# Designing a Nanobody Against an NYN Domain Protein, Mutation by Mutation

The target is an NYN domain-containing protein from the candidate division WOR-3 bacterium; the chain shown may be one domain of it. NYN domains belong to a broad family of nuclease-like folds.

Target sequence: MYLIDGYNLLYQFEKDLKKEEINEKRERLISLLKDYCEKRKKKGWIFFDVKSIPLALLPQKIQKSEYLKISYTKDADLAIINLLENTKDITKYTVISSDRKICDYAQRRGFKVLNSQKFKNLLIDFLKGISKIE

The binder is a nanobody, a single antibody domain that reaches its target mainly through three loops, CDR1, CDR2 and CDR3. Residues are numbered sequentially along each chain shown, not by an antibody scheme.

Starting binder sequence: QVQLVESGGGSVQAGGSLRLSCAASGVTSEAIFLGWFRQAPGKQREFVAAIILLGSGNYYADSVKGRFTITRDNAKNTMYLQMDSLKPEDTAVYYCNARDPFVSDRSGDYWGQGTQVTVSS

Here is the predicted structure of the unmutated complex.
């Protein structure tokens, strides 16, 4: 299962997101990840830090998927670290982030880590390959 | 209800230019991926160029970099592929492709009918 640092990944696509664009771009990323996870048959769990935004103001265009879970938390880094701390099976999770603190912790514990820029490139390659016949 | 209609295909001599258009209806201006793919006879469909609307990125297959330019007219909901310095190996049916999360279906993946491009020596 992927554990995904949501805004860390989102900012790989655009470093200077305006406040008014962020909700729209987040929903686009969620839709892409839902499709990716479904087609690759790989479960994901993405975390968004929403300290400054009340949850009631988040768009609720719910995209239900058995392959992608979405959490809105006060501290996405801490949520991911707590999940890693509470499991001994290092094969359970692959961490998606470019945050040094998360990546260093995951690597010291033996979890697979994929930085957000590399994962972005996998998503782009996935989009380029959508024309391939199943 | 998404419909994509390609136009601008035709025959041209090597070194020539063509401009393809993809007119979209039912697609919001906030699609994630707008792209061009091509398929030559007896070959698999391959990626050509795309605009990924999560950021400001335009992406090209290595075989077309520096020769093809993808652009979008937001006002007309139309995507263009400017093809310069055309080669015989660019001969294919060209398809436009869109993915739009706000049209909210599971496929979310829409294709045009294709337009033929033929490049003669």
């Amino acid at each position: 299962m992927y554990l995904i640092d949501g805004y860390n990944l989102l900012y790989q696509f655009e470093k200077d997101l305006k406040k008014e664009e962020i909700n729209e771009k987040r929903e686009r990323l969620i839709s892409l990840l839902k499709d990716y996870c479904e087609k690759r048959k790989k479960k994901g769990w993405i975390f968004f830090d929403v300290k400054s935004i009340p949850l009631a103001l988040l768009p609720q265009k719910i995209q239900k998927s058995e392959y992608l879970k979405i959490s809105y938390t006060k501290d996405a880094d801490l949520a991911i670290i707590n999940l890693l701390e509470n499991t001994k099976d290092i094969t359970k999770y692959t961490v998606i982030s470019s945050d040094r603190k998360i990546c260093d912790y995951a690597q010291r514990r033996g979890f697979k880590v994929l930085n957000s820029q590399k994962f972005k490139n996998l998503l782009i390659d996935f989009l380029k390959g959508i024309s391939k016949i199943e | 209800q998404v419909q994509l209609v390609e136009s601008g295909g035709g025959s041209v001599q090597a070194g020539g230019s063509l401009r393809l258009s993809c007119a979209a209806s039912g697609v919001t201006s906030e699609a994630i991926f707008l792209g061009w793919f091509r398929q030559a006879p007896g070959k698999q469909r391959e990626f050509v160029a795309a605009i990924i609307l999560l950021g400001s990125g335009n992406y090209y297959a290595d075989s077309v970099k520096g020769r093809f330019t993808i652009t979008r007219d937001n006002a007309k909901n139309t995507m263009y592929l400017q093809m310069d310095s055309l080669k015989p190996e660019d001969t294919a049916v060209y398809y436009c492709n869109a993915r739009d999360p706000f049209v909210s279906d599971r496929s979310g993946d829409y294709w045009g009918q294709g337009t033929q491009v033929t490049v003669s020596s």

The site is a helical surface of the target. Greasy residues such as Phe13, Leu32, Ile124 and Leu127 lie among charged ones such as Glu24, Lys25, Arg28, Asp35 and Lys128. In the starting design, CDR1 runs along Arg28, with binder Phe33 against target Leu127. In CDR2, binder Leu54 sits among target Phe13, Arg28 and Leu29. In CDR3, binder Arg99 forms a salt bridge with target Asp35.

Everything below, the structures as well as the outcomes, is a computer model's prediction that no experiment has yet tested.

Each mutant is built on the best design so far. Try answering each question before reading on.

## 1. E30N, P101F, S104G, D105G

What happens to affinity for the target when E30N, P101F, S104G and D105G are introduced together into the binder?

Predicted affinity rises, and this mutant becomes the best design so far. In CDR1, binder Glu30 sits close to target Glu24, a like charge, while also touching Arg28 and bonding to it through its backbone. Asn30 keeps only a faint contact with Arg28. In CDR3, Pro101 rests on target Ser31, and Phe101 covers both Ser31 and Asp35. The two new glycines graze Lys34. Relief from the Glu30–Glu24 repulsion may contribute, but four mutations arrive together and none can take the credit.

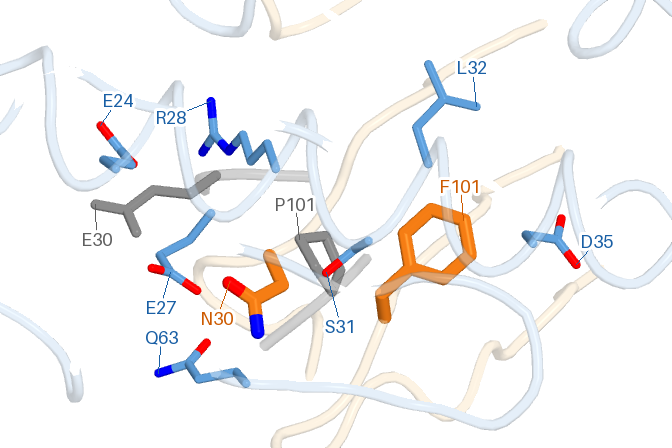
Close-up of P101F and E30N near target residues Glu24, Arg28, Ser31 and Asp35, with the old side chains gray, the new ones orange and the target's residues blue. The close-ups each come from a single predicted structure, whose polar contacts are dashed; some don't hold up in repeat predictions, and the text doesn't count them.

## 2. F33I, L54V, S56K, S107V

F33I, L54V, S56K and S107V: keep or toss, binding-wise?

Toss; predicted binding worsens by a large margin, and the best design so far stays as it was. Before the change, binder Phe33 lies on target Leu127, Leu54 nestles among Phe13, Arg28 and Leu29, Ser56 hydrogen-bonds to Glu14, and Ser107 only brushes Asp35. The model finds no reliable arrangement for the mutant, so its new contacts cannot be read. Valine is smaller than leucine and may fill the space beside Phe13 less well, though the four mutations cannot be separated.

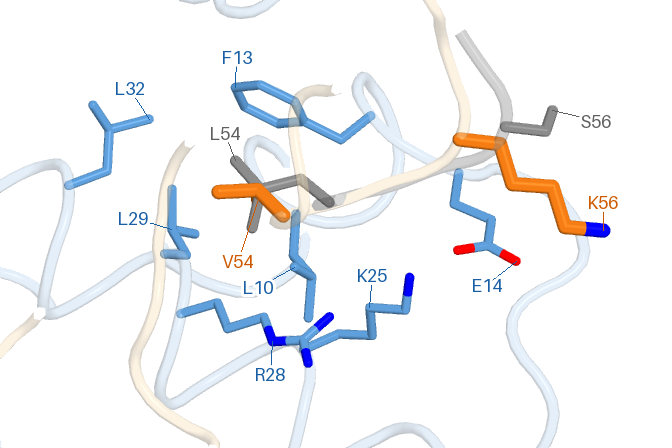
Close-up of L54V and S56K near target residues Phe13, Glu14, Arg28 and Leu29.

## 3. A31V, S107R

Indicate whether A31V with S107R raises, lowers, or preserves binding to the target.

It raises predicted binding, and the mutant is the new best design so far. In CDR1, Ala31 makes a backbone hydrogen bond to target Arg28; Val31 loses it and has only a light touch there. In CDR3, Ser107 hardly reaches Asp35, whereas Arg107 lies against it and forms a salt bridge, despite having the like-charged Lys39 nearby. Binder Phe101 also gains contact with target Leu127. The likeliest reason is the pairing of opposite charges at Asp35, although no mutant tests S107R alone.

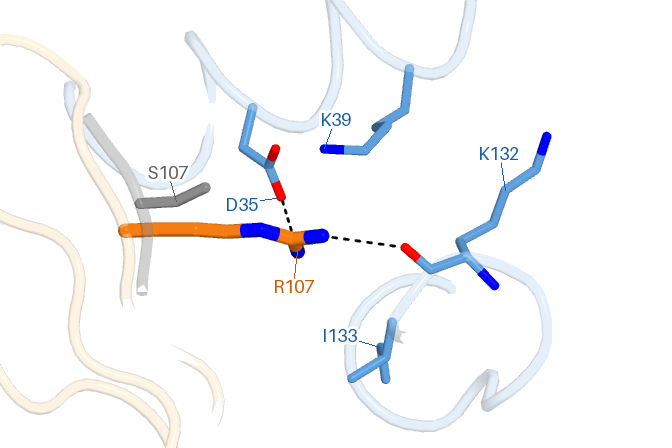
Close-up of S107R near target residues Asp35, Lys39, Lys132 and Ile133.

## 4. F33D, R107L

If you tried F33D and R107L in the binder, what outcome for binding would you anticipate?

A steep decline is predicted, and the best design so far is unchanged. Binder Phe33 starts out against the greasy side chain of target Leu127, and Arg107 holds its salt bridge with Asp35. For Asp33 and Leu107 the model offers no dependable placement, so there are no new contacts to compare. Leucine carries no charge with which to answer Asp35, which may be part of the problem. How much F33D adds remains open.

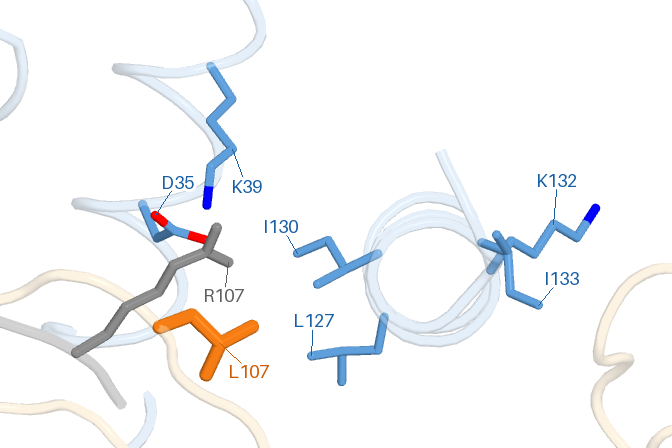
Close-up of R107L near target residues Asp35, Lys39, Leu127 and Ile130.

## 5. G55W, R99Y, F101M, D109T

Could G55W, R99Y, F101M and D109T cost the binder some of its grip on the target?

Yes, the predicted grip loosens greatly, and the mutant is set aside. Yet new contacts abound. Gly55 merely skims the target, while Trp55 covers Phe13, Leu32, Lys120 and Leu123. Arg99 trades a side-chain hydrogen bond to the backbone of Leu127 for Tyr99's bond to Asp35 and contacts with Leu127 and Ile130. Thr109 bonds to Glu134. On the other side, Met101 gives up Asp35 and Leu127, and binder Leu54 loses Phe13. The whole binder shifts, perhaps to make room for the bulky tryptophan, but the contacts alone do not explain so large a drop.

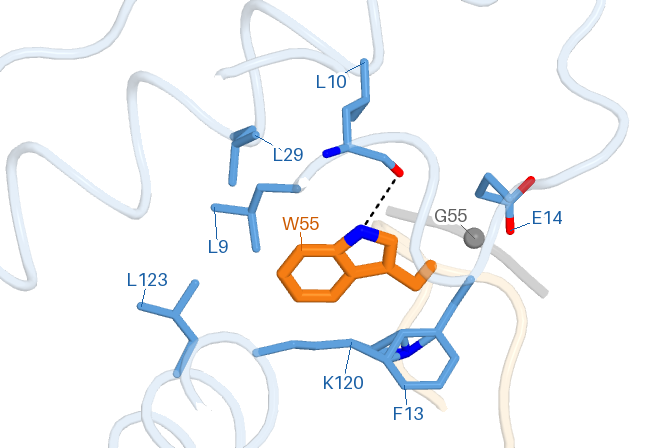
Close-up of G55W near target residues Phe13, Leu29, Lys120 and Leu123.

## 6. L54Y, Y59L

If the binder carried L54Y and Y59L, would its binding to the target get stronger?

No, it would weaken instead, and by a wide margin in the model's view. The best design so far stands. Both positions are in CDR2: Leu54 sits among target Phe13, Arg28 and Leu29, and Tyr59 lies on Ile124. With Tyr54 and Leu59 the model commits to no clear arrangement. Tyrosine is larger and more polar than leucine, so it may suit the surroundings of Phe13 and Leu29 poorly. The share due to Y59L is unknown.

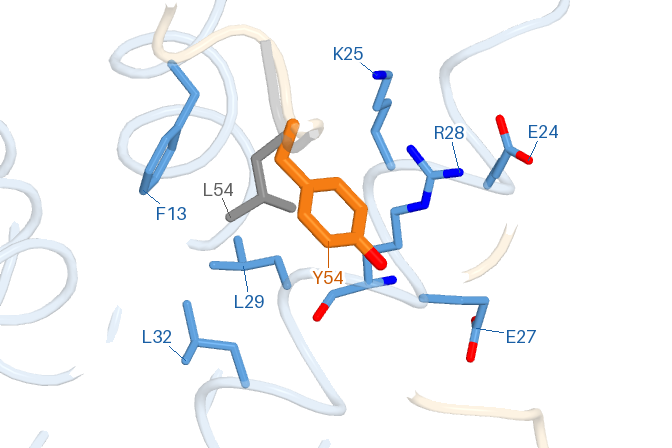
Close-up of L54Y, with the variant laid onto the earlier design's pose, near target residues Phe13, Lys25, Arg28 and Leu29.

## 7. L53F, F101Q, D109Y

What happens to affinity for the target when L53F, F101Q and D109Y are introduced into the binder?

Predicted affinity falls, and the best design so far is kept. Leu53 makes backbone hydrogen bonds to target Lys25 and Arg28; Phe53 retains only the one to Arg28. In CDR3, Phe101 spans Ser31, Asp35 and Leu127, while Gln101 touches Arg28 and Ser31. Tyr109 does bring a hydrogen bond to Asp35 and contact with Ile130, and Phe102 gains a backbone bond to Ser31. These gains do not rescue the mutant. Glutamine is polar and probably a poorer partner than phenylalanine for Leu127, though three mutations share the result.

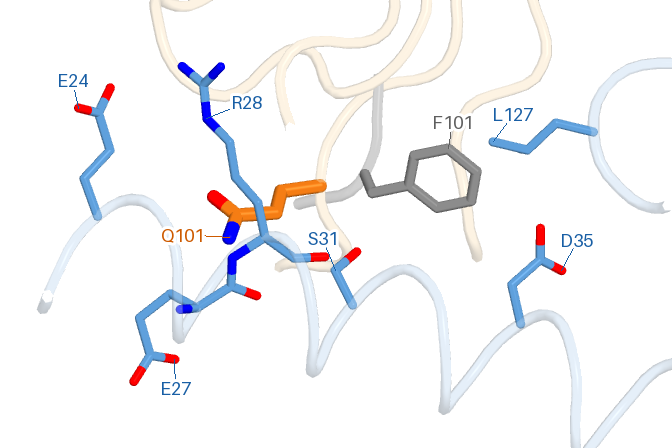
Close-up of F101Q near target residues Arg28, Ser31, Asp35 and Leu127.

## 8. S29L, V31A, Y59F, F101Y

S29L, V31A, Y59F and F101Y: keep or toss, binding-wise?

Toss; predicted binding worsens, and the best design so far remains. Tyr101 keeps all of Phe101's contacts and adds Leu32 and a hydrogen bond to target Asp35. Phe59 still lies on Ile124, and Ala31 touches Arg28 as lightly as Val31 does. The losses are elsewhere: Leu29 lacks the backbone hydrogen bond Ser29 makes to Arg28, Leu53 loses its own backbone bond there, and Leu54 and Ile52 each drop a contact. Weaker bonding to Arg28 may outweigh the gains at position 101, but no single mutation can be blamed.

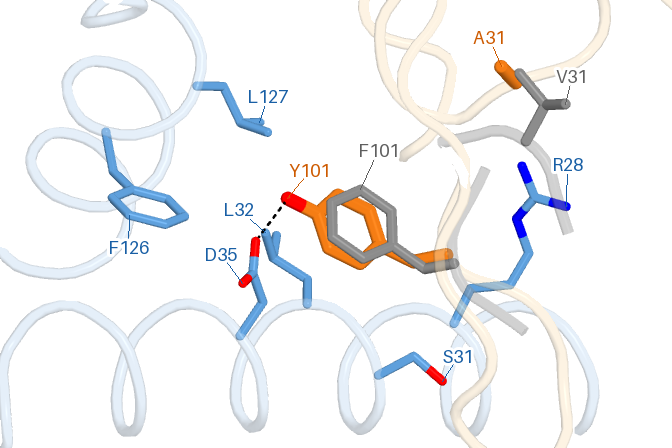
Close-up of F101Y and V31A near target residues Arg28, Ser31, Asp35 and Leu127.

## 9. S29D, S56N, F101I

Indicate whether S29D, S56N and F101I together raise, lower, or preserve binding to the target.

They lower it, according to the model, and the best design so far carries on. Asp29 keeps the backbone hydrogen bond to target Arg28. Ser56, however, bonds to Glu14 through both backbone and side chain, and Asn56 makes no lasting contact at all. Ile101 still meets Ser31 and Asp35 and adds Leu32, but loses Leu127. Val31 gains a backbone bond to Arg28 as Leu53 loses one. Isoleucine is smaller than phenylalanine and has no aromatic ring, which may be why it covers less here; the role of S56N cannot be told apart.

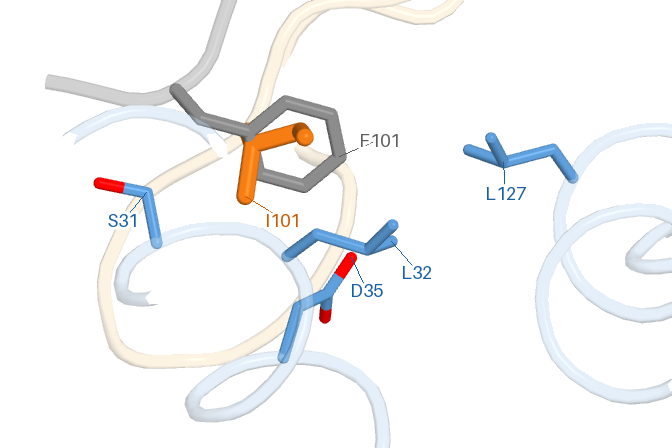
Close-up of F101I near target residues Ser31, Leu32, Asp35 and Leu127.

## 10. L54W, G55W, S56Y

If you tried L54W, G55W and S56Y in the binder, what outcome for binding would you anticipate?

A large decline is the prediction, and the best design so far is untouched. Trp54 gains a backbone hydrogen bond to target Lys25 and still meets Arg28, but gives up Phe13 and Leu29. Trp55 takes over those two and reaches Leu32 as well. Tyr56 lies on Glu14 without the hydrogen bonds of Ser56. Around them, Ile52 loses Leu127 and Leu53 loses its backbone bond to Lys25. Three large aromatic side chains in a row may simply crowd CDR2.

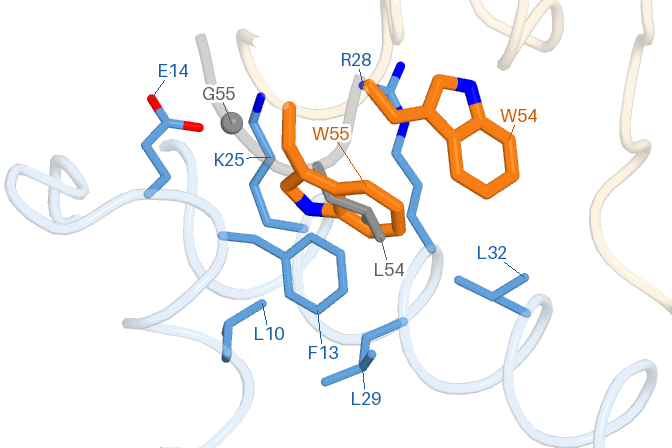
Close-up of L54W and G55W near target residues Phe13, Arg28, Leu29 and Leu32.

## 11. I32Q, F33N, R99L

Could I32Q, F33N and R99L cost the binder some of its grip on the target?

No, the predicted grip tightens, and by a large step; this mutant becomes the best design so far. Ile32 rests on target Arg28 and Leu32. Gln32 keeps both, adds Leu127, and hydrogen-bonds through its side chain to the backbone of Arg28. Phe33 only covers Leu127, while Asn33 bonds to that residue's backbone and to Ser131. Leu99 gives up Arg99's hydrogen bond to the Leu127 backbone and lies on Ile130 instead. The binder shifts, and a few older contacts go, including Phe47 with Lys128. Polar side chains that can hydrogen-bond probably suit the exposed backbone here, but the three mutations are not tested apart.

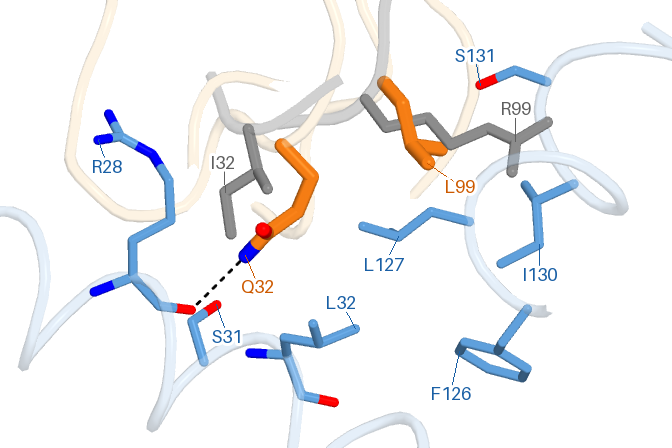
Close-up of I32Q and R99L near target residues Arg28, Leu32, Leu127 and Ile130.

## 12. L53K, S56T, Y59L, F101M

If the binder carried L53K, S56T, Y59L and F101M, would its binding to the target get stronger?

No, it would weaken instead, with a large predicted loss, so the best design so far holds its place. In that design Leu53 makes a backbone hydrogen bond to target Lys25 and lies on Arg28, Tyr59 rests on Lys128, and Phe101 spans Leu32, Asp35, Leu127 and Ile130. Ser56 scarcely meets Phe13. The model cannot place the mutant reliably. Lys53 would bring a positive charge towards Lys25 and Arg28, a plausible source of repulsion, though any of the four may matter.

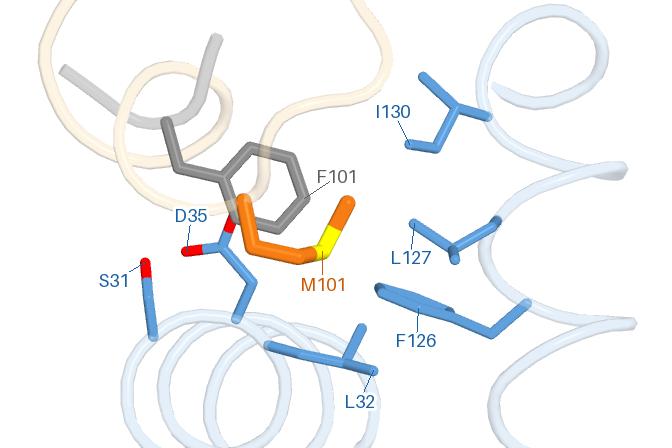
Close-up of F101M near target residues Leu32, Asp35, Leu127 and Ile130.

## 13. N30S, Q32I, F101L, D109N

What happens to affinity for the target when N30S, Q32I, F101L and D109N are introduced into the binder?

Predicted affinity falls, and the best design so far is retained. Asn30's hydrogen bond to target Ser31 shrinks to a glancing contact with Ser30. Ile32 touches only Leu127, losing the bond to the Arg28 backbone. Leu101 gains Ser31 but lets go of Leu127 and Ile130. Asn33, though unchanged, loses its bond to the Leu127 backbone, while Tyr59 gains one to Ser131. Isoleucine's side chain cannot hydrogen-bond, which probably hurts at position 32, but the blame is shared among four mutations.

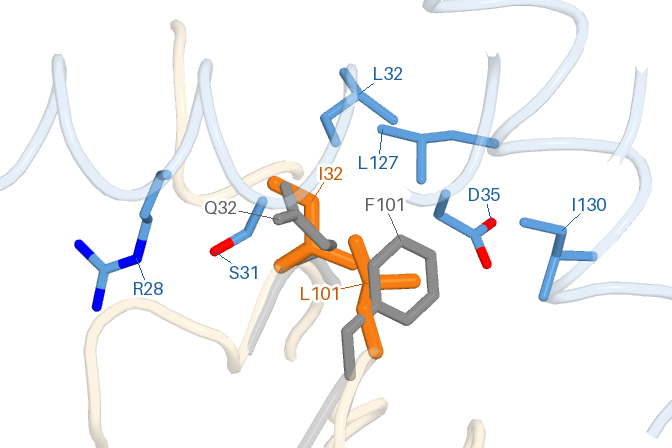
Close-up of F101L and Q32I near target residues Arg28, Leu32, Leu127 and Ile130.

## 14. N58T, D109N

N58T and D109N: keep or toss, binding-wise?

Toss; predicted binding worsens, and the best design so far stays. Neither position has much to lose directly. Asn58 makes no lasting contact with the target, and neither does Thr58. Asp109 brushes Ile130 and Ser131, and Asn109 lets even that go. The one notable change is at a distance: binder Asn33 no longer hydrogen-bonds to the backbone of Leu127. That loss fits the decline, but the contacts do not show how either mutation causes it.

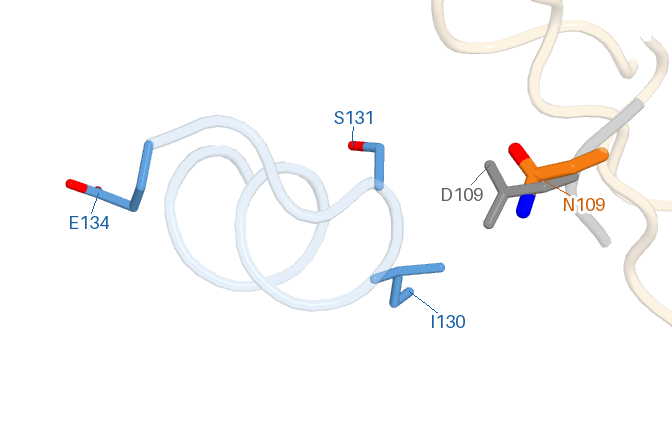
Close-up of D109N near target residues Ile130, Ser131 and Glu134.

## 15. S29A, L54Y, L99I, D109S

Indicate whether S29A, L54Y, L99I and D109S raise, lower, or preserve binding to the target.

They lower predicted binding sharply, and the best design so far is unchanged. Ser29 lies against target Glu27 and Arg28, Leu54 among Phe13, Lys25, Arg28 and Leu29, and Leu99 on Ile130, while Asp109 has only slight contacts. The model gives no trustworthy arrangement with the replacements. Tyrosine's extra size and polarity at position 54 is again a reasonable suspect, but the other three mutations could contribute.

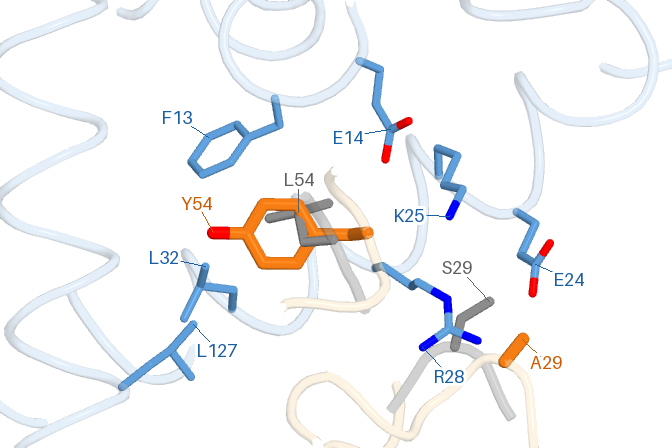
Close-up of L54Y and S29A near target residues Phe13, Lys25, Arg28 and Leu32.

## 16. D100A, D109N

If you tried D100A and D109N in the binder, what outcome for binding would you anticipate?

Essentially no change is predicted, and the best design so far is not replaced. Asp100 has no lasting contact with the target, nor does Ala100, and Asn109 loses only the faint touches of Asp109. Elsewhere, Phe101 gains target Phe126, Gly105 gains a backbone hydrogen bond to Lys39, and Arg107 lies against Lys39, while Asn30 loses its bond to Ser31. Gains and losses seem to balance. D109N therefore looks tolerable, at least alongside D100A.

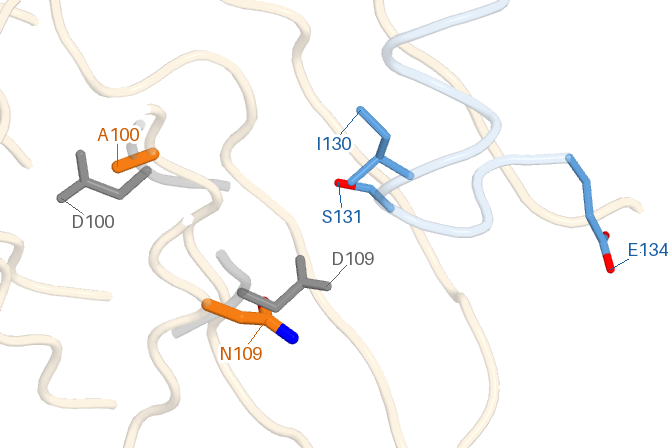
Close-up of D109N and D100A near target residues Ile130, Ser131 and Glu134.

## 17. S56D, D109N

Could S56D and D109N cost the binder some of its grip on the target?

Yes, the predicted grip loosens, and the best design so far stays in place. Ser56 lightly meets target Phe13, whereas Asp56 brings a negative charge close to the negative Glu14. Asn109 again has no lasting contact. Further off, Asn33 loses its hydrogen bond to the Leu127 backbone and Ile52 loses its contact with the same residue. Repulsion between Asp56 and Glu14 is a likely cause, since D109N is also present in the mutant that holds steady, but S56D is never tried alone.

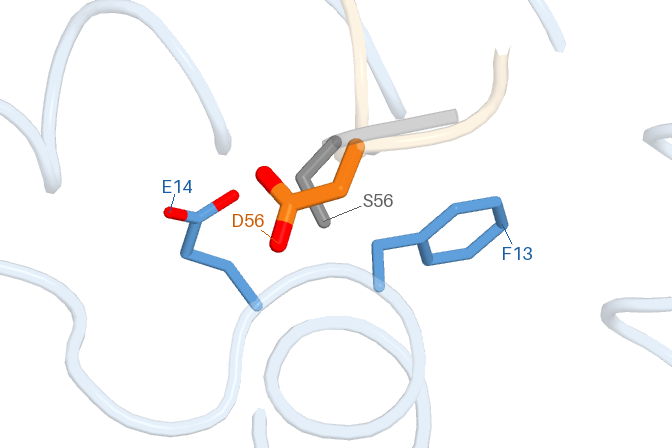
Close-up of S56D near target residues Phe13 and Glu14.

## 18. S56G, N58T, L99R, F101L

If the binder carried S56G, N58T, L99R and F101L, would its binding to the target get stronger?

No, it would weaken instead, the model predicts, and the best design so far is kept. Arg99 still lies on target Ile130 and adds a side-chain hydrogen bond to its backbone. Leu101 keeps Leu32 and Asp35 but loses Leu127 and Ile130. Gly56 drops Ser56's light touch on Phe13, and Thr58 is as idle as Asn58. Gly55 gains a backbone bond to Glu14 while Leu53 loses one to Lys25. Leucine is smaller than phenylalanine and probably covers less of the greasy patch, though the cause cannot be isolated.

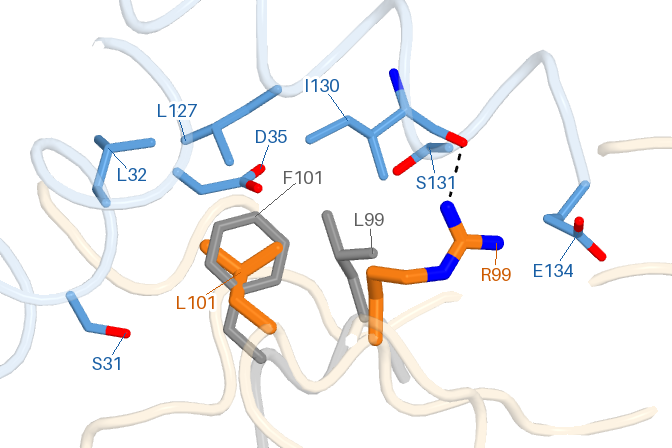
Close-up of F101L and L99R near target residues Leu32, Asp35, Leu127 and Ile130.

## The best design overall

The best design overall is the eleventh mutant, which adds I32Q, F33N and R99L to the mutations carried forward from the first and third. Its predicted binding is far better than the starting design's, and the model is confident of its interface.

Final binder sequence: QVQLVESGGGSVQAGGSLRLSCAASGVTSNVQNLGWFRQAPGKQREFVAAIILLGSGNYYADSVKGRFTITRDNAKNTMYLQMDSLKPEDTAVYYCNALDFFVGGRRGDYWGQGTQVTVSS

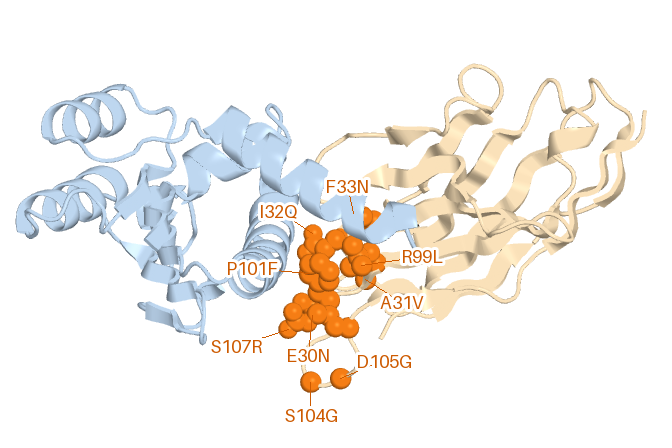
The whole final complex, with the target pale blue, the binder pale orange, and the side chains that differ from the start shown as orange spheres.

## What this target wants from a binder

The predictions favor a greasy core with polar and charged contacts around it. In CDR3, position 101 wants a large aromatic side chain: Phe101 spans target Leu32, Asp35, Leu127 and Ile130, and every mutant that replaces it is predicted to be weaker, even the one with tyrosine. Position 99 does well with leucine against Ile130. Position 107 favors arginine, whose positive charge meets Asp35 and Glu38; the mutants with valine or leucine there fare far worse.

In CDR1, the predictions favor side chains that hydrogen-bond at positions 32 and 33, where Gln32 and Asn33 reach the backbones of Arg28 and Leu127. Greasiness alone is not the answer at either position, and Asp33 appears only in a mutant predicted to fail badly.

In CDR2, leucine is the side chain to keep at position 54, among Phe13, Lys25, Arg28 and Leu29. Valine, tyrosine and tryptophan all appear there only in much weaker mutants. Leu53 and Tyr59 are also best left alone on present evidence, as is Ser56, although its contacts in the final design are too slight to explain why.

Avoid negative charge near Glu14 and Glu24, added positive charge near Lys25 and Arg28, and tryptophan at position 55. Positions 100 and 109 seem more forgiving. Because almost every mutant combines several mutations, these are leanings rather than rules, and single mutations would be the natural way to test them.